The binder covered a compact surface on the invertase inhibitor of Ziziphus jujuba: two helical stretches and the short loop between them. Acidic side chains lay there alongside a tryptophan and a patch of small residues.

Target sequence: MKPVIISLFLSSLCFLSCSSQSVFANESNATGTNLIETACQHAGQRDLCVTTLEADPNTHDADMLGLALIALRLASSNASDISEHAKLLFKDTTLEPTIQDGYGECLDHYLDAAEQLDDSIAALLTKAYKDVEVWVKVAISDADQCESALKGKEPAMVEKNQIFRQLCNNVLAIVKVLAEK

Starting minibinder: MSLEELKEKAKAILEFLENKPEFSKSESFKSVRSILEEIIKKNGGGGSSEELENALKLLMVLERRAKKAQ

Backbone model:
Amino acid sequence: MKPVIISLFLSSLCFLSCSSQSVFANESNATGTNLIETACQHAGQRDLCVTTLEADPNTHDADMLGLALIALRLASSNASDISEHAKLLFKDTTLEPTIQDGYGECLDHYLDAAEQLDDSIAALLTKAYKDVEVWVKVAISDADQCESALKGKEPAMVEKNQIFRQLCNNVLAIVKVLAEK
Amino acid sequence: MSLEELKEKAKAILEFLENKPEFSKSESFKSVRSILEEIIKKNGGGGSSEELENALKLLMVLERRAKKAQ
């Protein structure tokens, strides 16, 4: 075969490979989906776990440990955001005094929750998965205590607590997979 | 801080935590002690710097938690 004909065949194979890149993209998506599906297999709300992890651009190249780190950072960032929200409402003199005090308690709880999740990153990186589980469960308890302090009267905060607990449950699900290996 | 100063600080924290059963029995403490004792024994031998850094971070986490529990 002449070198030019071989070059044209290789170019055609490159285009077929580019068309098969839709298949590679599907296989890469399926492989990425398979890893994230595996990470989320123990989550109480699997679809929410999958959606949350897929939305983060760092998951594309993450292994299972990387997914657990992403989940912990998402939960810690969320706890910090909720603490800032609670801090503002604690200072809002237009609220009933008991509700203001409840936001003061929520502030303290979400500051502790963020610390537990940051400490859990340190434990995760040394493969101390049992301590990650324990400390993430304390963060979940912090959200429950915030909700109790507001007596379930603040619907926006009930929703925030529920989202935060879901982020924590995603961490627990991934850590369970890590601990099984 | 010099490597020798880090080793002395780590030894002090390990000794402090050894006397606190909740911490000394934990998976975190056992893992950190194992990593750091190998480094101290070898006088800066062949451990990964990332493994050392992670172990020191967790050791400091354990110290802070133990001081809060007092």

All structures and changes in binding described here were computed, and none was measured.

The binder had 70 residues, so every residue numbered above 100 belongs to the target. On binder helix 4, Leu58 rested against Ala122, Ala123, Thr126 and Trp135, while Val61 and Leu62 also met Trp135 and Asn54 touched Leu125. Arg64, Arg65 and Lys68 faced the acidic pair Glu115 and Asp119. On binder helix 3, Glu27 hydrogen-bonded to the backbone of Tyr129 and Lys130, and Ser28 to Asp131. Each mutant was made from, and compared with, the best design so far, called the incumbent.

## Mutant 1

Glu27→Trp/Ser31→Glu/Leu62→Arg/Arg64→Leu was predicted to bind far worse than the starting design. No reliable complex emerged, so its contacts were unknown. Removing the salt bridges of Arg64 and placing a charge where Leu62 had met Trp135 were plausible costs.

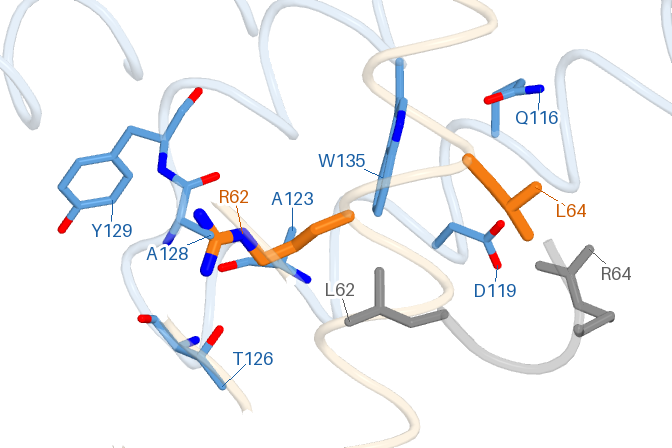
Arg64→Leu/Leu62→Arg overlaid on the incumbent's pose near Gln116, Asp119 and Trp135, with old side chains gray, new ones orange and target residues blue. Throughout, dashed lines are the polar contacts of just the one model drawn; the text goes by what most predictions agree on, which may be fewer bonds.

## Mutant 2

Phe16→Tyr/Phe29→Tyr left predicted affinity essentially unchanged, and the incumbent stayed. Neither position, in helices 1 and 3 respectively, made lasting contact with the target before or after gaining a hydroxyl.

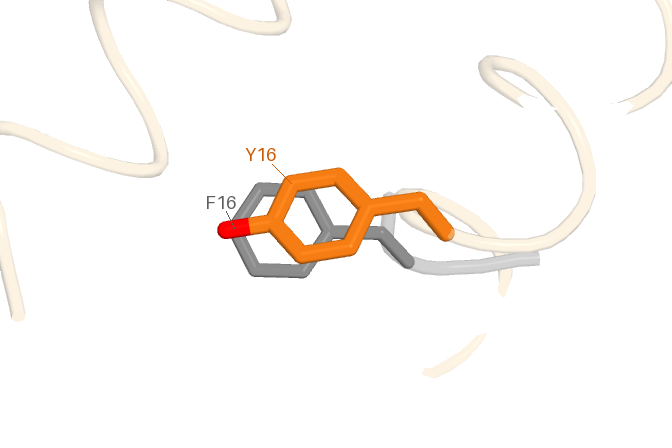
Phe16→Tyr, with no target residue near enough to be drawn.

## Mutant 3

With Val61→Phe/Arg65→Gln, predicted affinity was much lower, and the binder's placement became uncertain. Arg65 had paired with Asp119, hydrogen-bonded to Gln116 and lain against Trp135. Glutamine lacks its charge, and phenylalanine may have crowded the space valine filled beside Asp119 and Trp135.

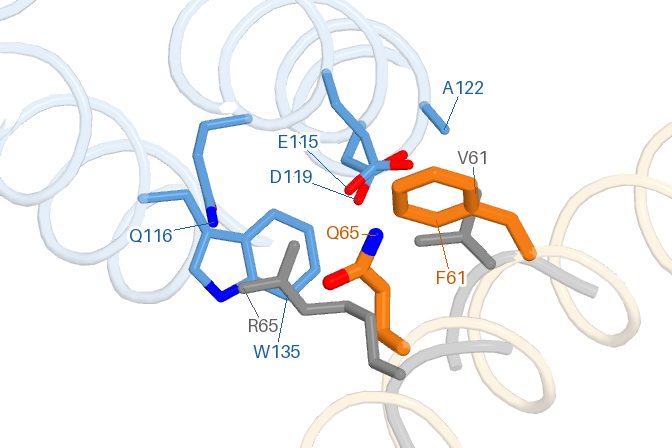
Val61→Phe/Arg65→Gln overlaid on the incumbent's pose, with Gln116, Asp119 and Trp135 of the target.

## Mutant 4

Ser31→Gln/Leu58→Phe/Arg65→His/Lys68→Ser was predicted to bind much worse and gave no dependable pose. The salt bridges from Arg65 to Asp119 and from Lys68 to Glu115 were presumably forfeited, and an aromatic ring may have fitted poorly where Leu58 had sat.

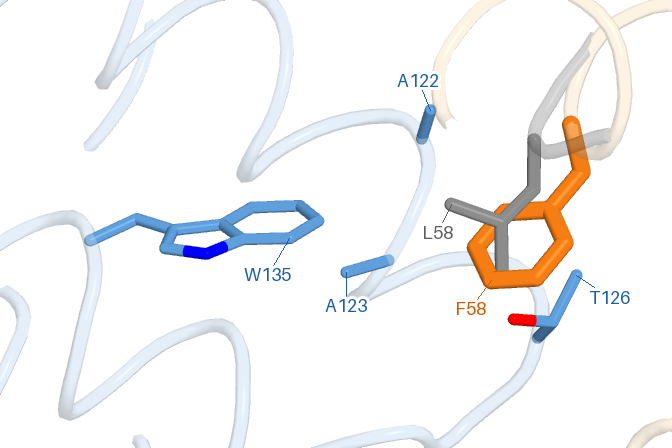
Leu58→Phe superimposed on the incumbent's pose, beside target Ala122, Ala123, Thr126 and Trp135.

## Mutant 5

Predicted affinity for Asn54→Gly/Val61→Met/Leu62→Asn/Arg64→Gln was far lower. The new contacts could not be established, but several causes were possible. Glycine tends to loosen helices, asparagine offers Trp135 less nonpolar surface than leucine, and glutamine cannot form salt bridges with Glu115 and Asp119.

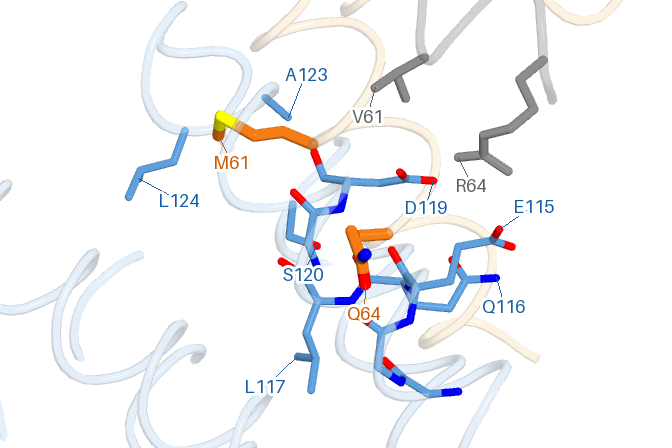
Arg64→Gln/Val61→Met overlaid on the incumbent's pose, with target residues including Glu115, Gln116 and Asp119.

## Mutant 6

Ser31→Phe/Leu62→Met was predicted to bind far worse. Phe31 only grazed Thr126, as serine had, while Met62 gave up leucine's contact with Trp135 and merely brushed Asp131. The unchanged Glu27 also lost its contact with Ala128 and its hydrogen bonds to Tyr129 and Lys130, suggesting that the pair had disturbed the seating of helix 3.

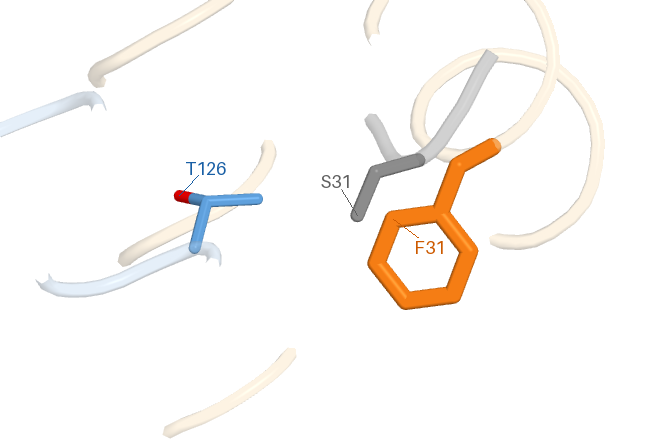
Ser31→Phe beside target Thr126.

## Mutant 7

For Ser28→Tyr/Arg64→Lys, predicted affinity was lower. Lys64 kept the salt bridges, though not arginine's packing against Glu115. Tyr28 retained the backbone hydrogen bond to Asp131 but lost serine's side-chain bond, spreading instead over Ala122, Ala123, Thr126, Ala128 and Asp131.

Meanwhile Leu58 parted from Ala123 and Thr126, and Asn54 from Leu125. Glu27 gained a backbone hydrogen bond to Asp131, but their negative charges came close. The ring apparently competed for surface that helix 4 had already covered.

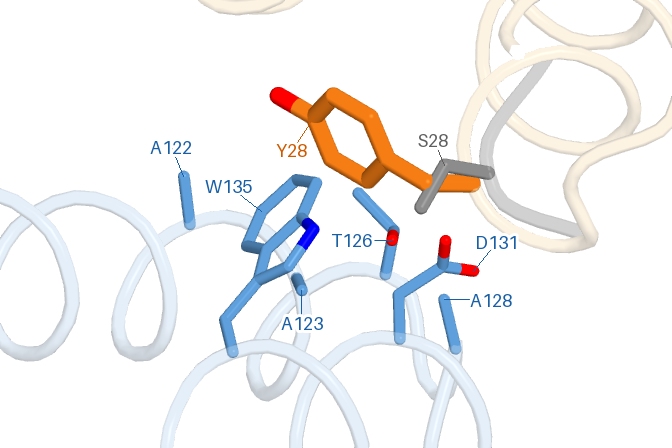
Ser28→Tyr among target Ala122, Ala123, Thr126, Ala128, Asp131 and Trp135.

## Mutant 8

Arg65→Thr/Lys68→Tyr was predicted to bind much worse, and no trustworthy complex was obtained. Both substitutions removed positive partners of the target's acids, Asp119 and Glu115 respectively. This pointed to charge pairing as important, without separating the two positions.

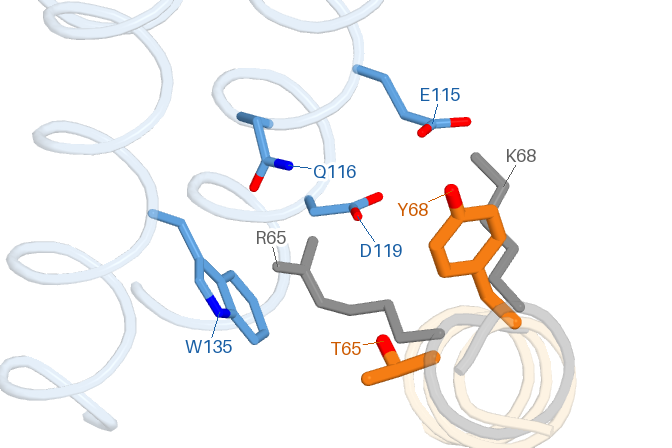
Lys68→Tyr/Arg65→Thr laid over the incumbent's pose, with target Glu115, Gln116, Asp119 and Trp135.

## Mutant 9

Lys25→Glu/Ser31→Asn was predicted to bind better and became the incumbent. Where Ser31 had scarcely reached Thr126, Asn31 hydrogen-bonded to the backbone of Thr126 and Lys127. Backbone groups are often exposed where a helix gives way to a loop, and a short amide suits them. These bonds were the likelier explanation, since position 25 in helix 2 stayed clear of the target, but neither substitution was tested alone.

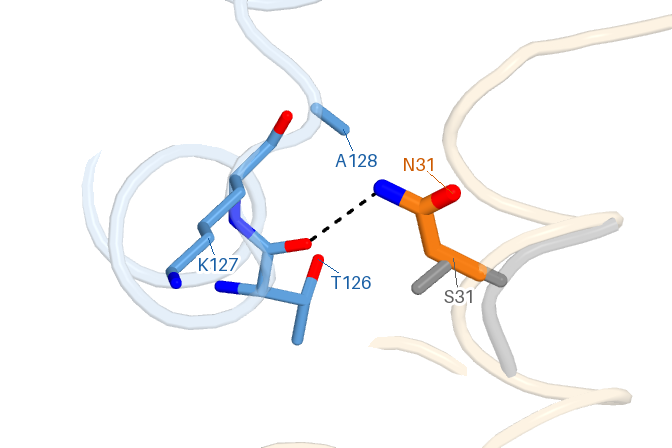
Ser31→Asn with target Thr126, Lys127 and Ala128.

## Mutant 10

With Leu6→Lys/Ser26→Thr/Phe29→Tyr/Lys68→Arg, predicted affinity was higher, and all four substitutions were carried forward. Arg68 preserved the salt bridge to Glu115, loop residue 26 still only skimmed Asp131, and positions 6 and 29 had no stable target partner. The contacts did not explain the gain.

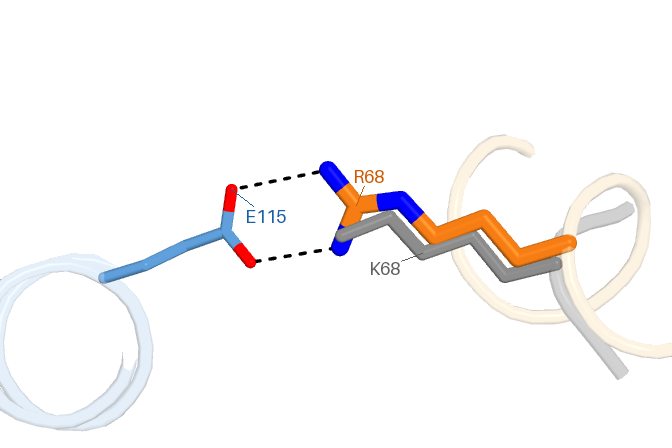
Lys68→Arg beside target Glu115.

## Mutant 11

Asn31→His/Leu62→Tyr/Arg64→Tyr/Arg65→Glu was predicted to bind far worse than the new incumbent and could not be placed reliably. Two arginines facing the acidic patch were gone, and Glu65 would probably have repelled Asp119. The hydrogen bonds made by Asn31 may also have been lost.

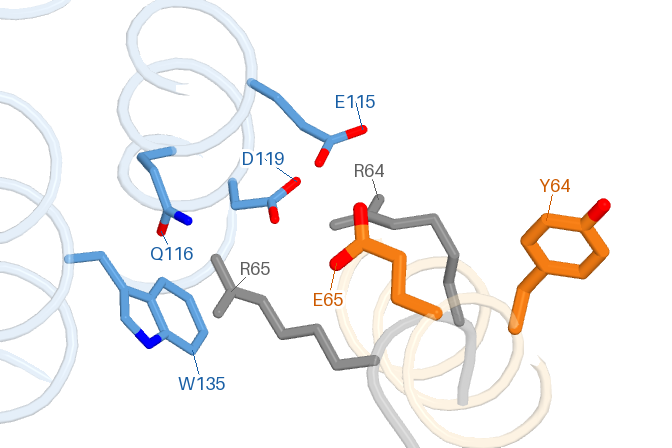
Arg64→Tyr/Arg65→Glu overlaid on the incumbent's pose, with target Glu115, Gln116, Asp119 and Trp135.

## Mutant 12

Predicted affinity for Thr26→Lys/Glu27→Tyr/Leu58→Met/Val61→Tyr was much lower, with the pose unresolved. Glu27 had lain against Ala128 and Lys130 and bonded to the backbone of Tyr129 and Lys130. A carboxylate suits the free amide groups at the start of a helix, a role tyrosine would probably fill poorly. The changes at 58 and 61 could equally have upset packing around Trp135.

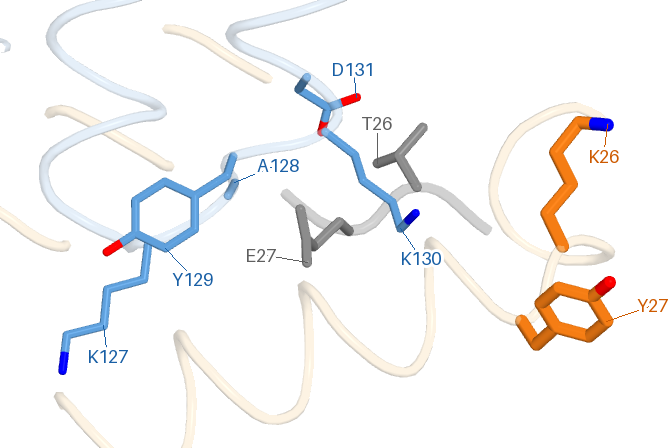
Glu27→Tyr/Thr26→Lys superimposed on the incumbent's pose, along target residues Lys127 to Asp131.

## Mutant 13

Asn31→Tyr/Lys57→Trp/Val61→Lys/Arg65→Trp was predicted to bind much worse, and its contacts were indeterminate. Lys57 had hardly touched Ala122, but Asn31 and Arg65 had made polar interactions that bulky aromatics were unlikely to reproduce. A new lysine at 61, near Asp119 in the incumbent, evidently did not compensate.

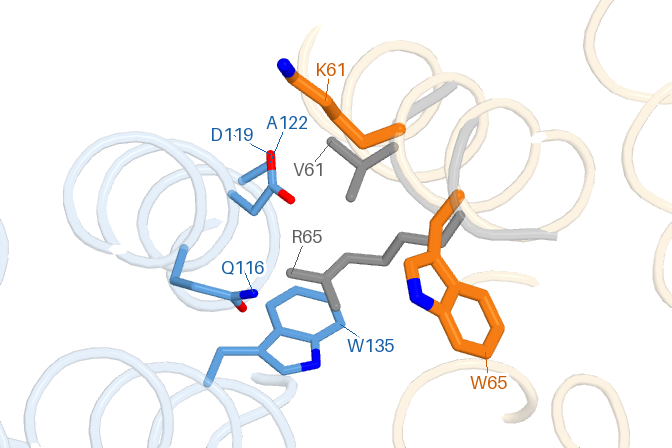
Arg65→Trp/Val61→Lys laid over the incumbent's pose, with target Gln116, Asp119, Ala122 and Trp135.

## Mutant 14

Asn19→Asp/Lys42→Arg was predicted to bind about as well as the incumbent and was not retained. Position 19 in a loop and position 42 in helix 3 had no persistent contact with the target in either form.

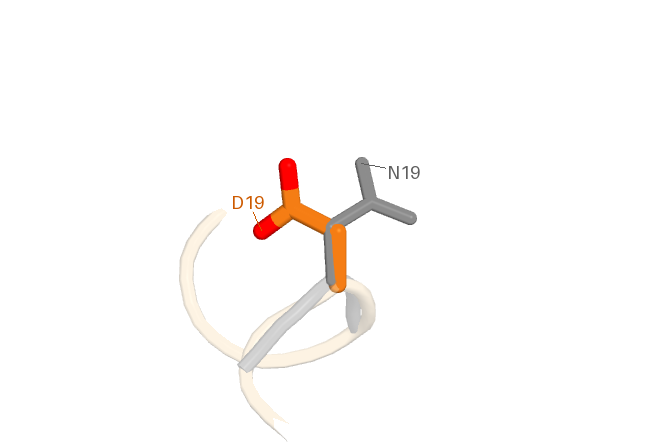
Asn19→Asp, with no target residue within drawing distance.

## Mutant 15

With Ile35→Asp/Asn54→Asp/Leu58→Asp/Arg64→Lys, predicted affinity was far lower, and no credible pose remained. Ile35 in helix 3 had rested on Thr126, Asn54 on Leu125, and Leu58 on the alanine patch. Burying carboxylates there would be costly, especially near an acidic surface. They seemed likelier causes than Lys64, which had kept its salt bridges in mutant 7.

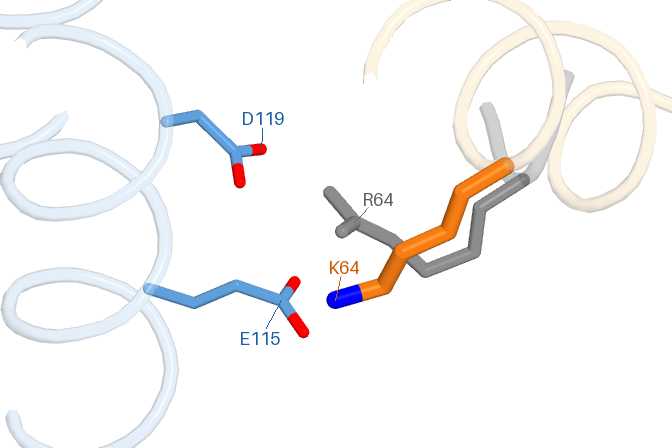
Arg64→Lys overlaid on the incumbent's pose, beside target Glu115 and Asp119.

## Mutant 16

Lys7→Ile/Leu58→Val made little difference to predicted affinity and was not carried forward. Position 7 in helix 1 lay outside the interface. Val58 still covered Ala122, Ala123 and Thr126 but no longer reached Trp135, and Ile35 lost Thr126. A smaller aliphatic residue thus appeared tolerable at 58.

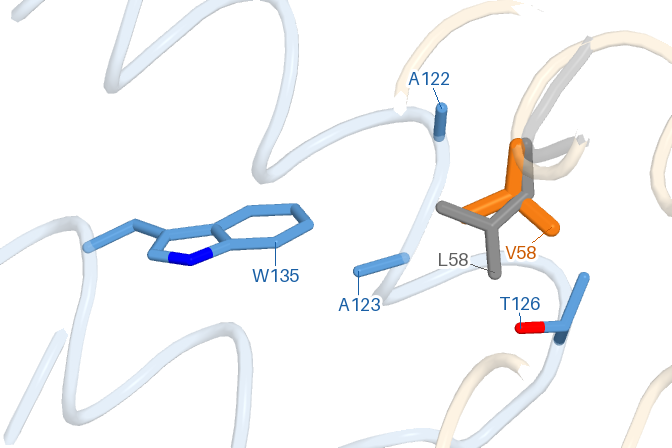
Leu58→Val with target Ala122, Ala123, Thr126 and Trp135.

## Mutant 17

Ile35→Leu/Leu58→Phe/Val61→Trp/Arg68→Ser was predicted to bind far worse, leaving its position on the target in doubt. Two large rings replaced aliphatic side chains that had met Trp135, possibly overfilling the interface, and serine could not maintain the salt bridge to Glu115.

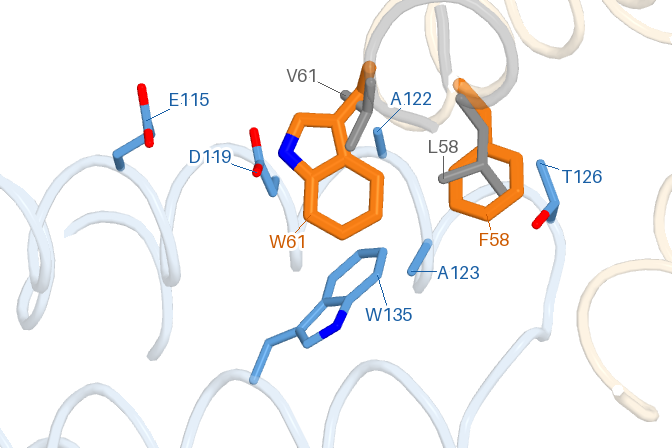
Leu58→Phe/Val61→Trp superimposed on the incumbent's pose, with target Asp119, Ala122, Ala123, Thr126 and Trp135.

## Mutant 18

For Asn54→Asp/Leu58→Pro/Arg64→Gln/Arg65→Tyr, predicted affinity was much lower, without a reliable complex. Proline probably distorted helix 4 where leucine had covered the alanine patch, and neither arginine remained to pair with Asp119.

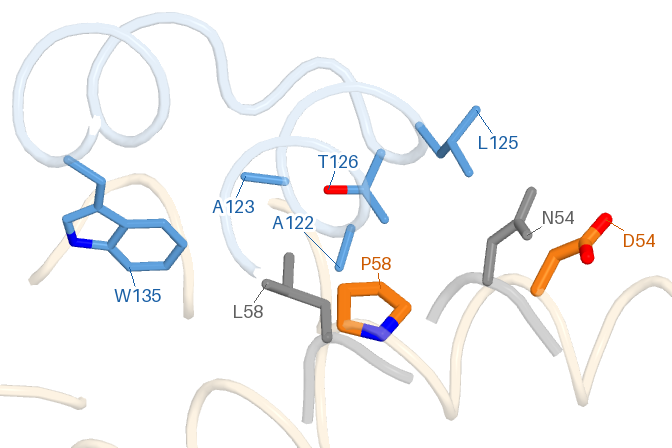
Leu58→Pro/Asn54→Asp laid over the incumbent's pose, with target Ala122, Ala123, Leu125, Thr126 and Trp135.

## The design and its target

The best design was mutant 10, which was predicted to bind better than the start and carried Leu6→Lys/Lys25→Glu/Ser26→Thr/Phe29→Tyr/Ser31→Asn/Lys68→Arg.

Final sequence: MSLEEKKEKAKAILEFLENKPEFSETESYKNVRSILEEIIKKNGGGGSSEELENALKLLMVLERRAKRAQ

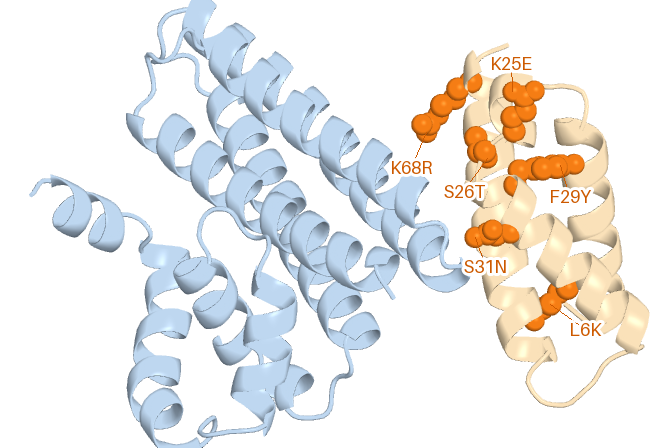
The whole final complex, with the target pale blue, the binder pale orange and side chains that differ from the start as orange spheres.

The predictions favored a binder with three features. Positive side chains at 64, 65 and 68, all arginine in the best design, faced target Glu115 and Asp119. Modest aliphatic residues covered the alanine patch and Trp135: leucine or valine at 58, valine at 61 and leucine at 62, flanked by Ile35 and Asn54. Polar residues Glu27, Ser28 and Asn31 hydrogen-bonded in and around the target's loop, largely to its backbone.

The predictions disfavored mutants that replaced Arg65 or Leu62, enlarged Val61, put aspartate or proline at 58, or brought aromatic rings to 27, 28, 31 or 58. Because substitutions always came in groups, these preferences were inferred from recurring patterns. Together they favored matched charges, compact nonpolar packing and short polar side chains over added bulk.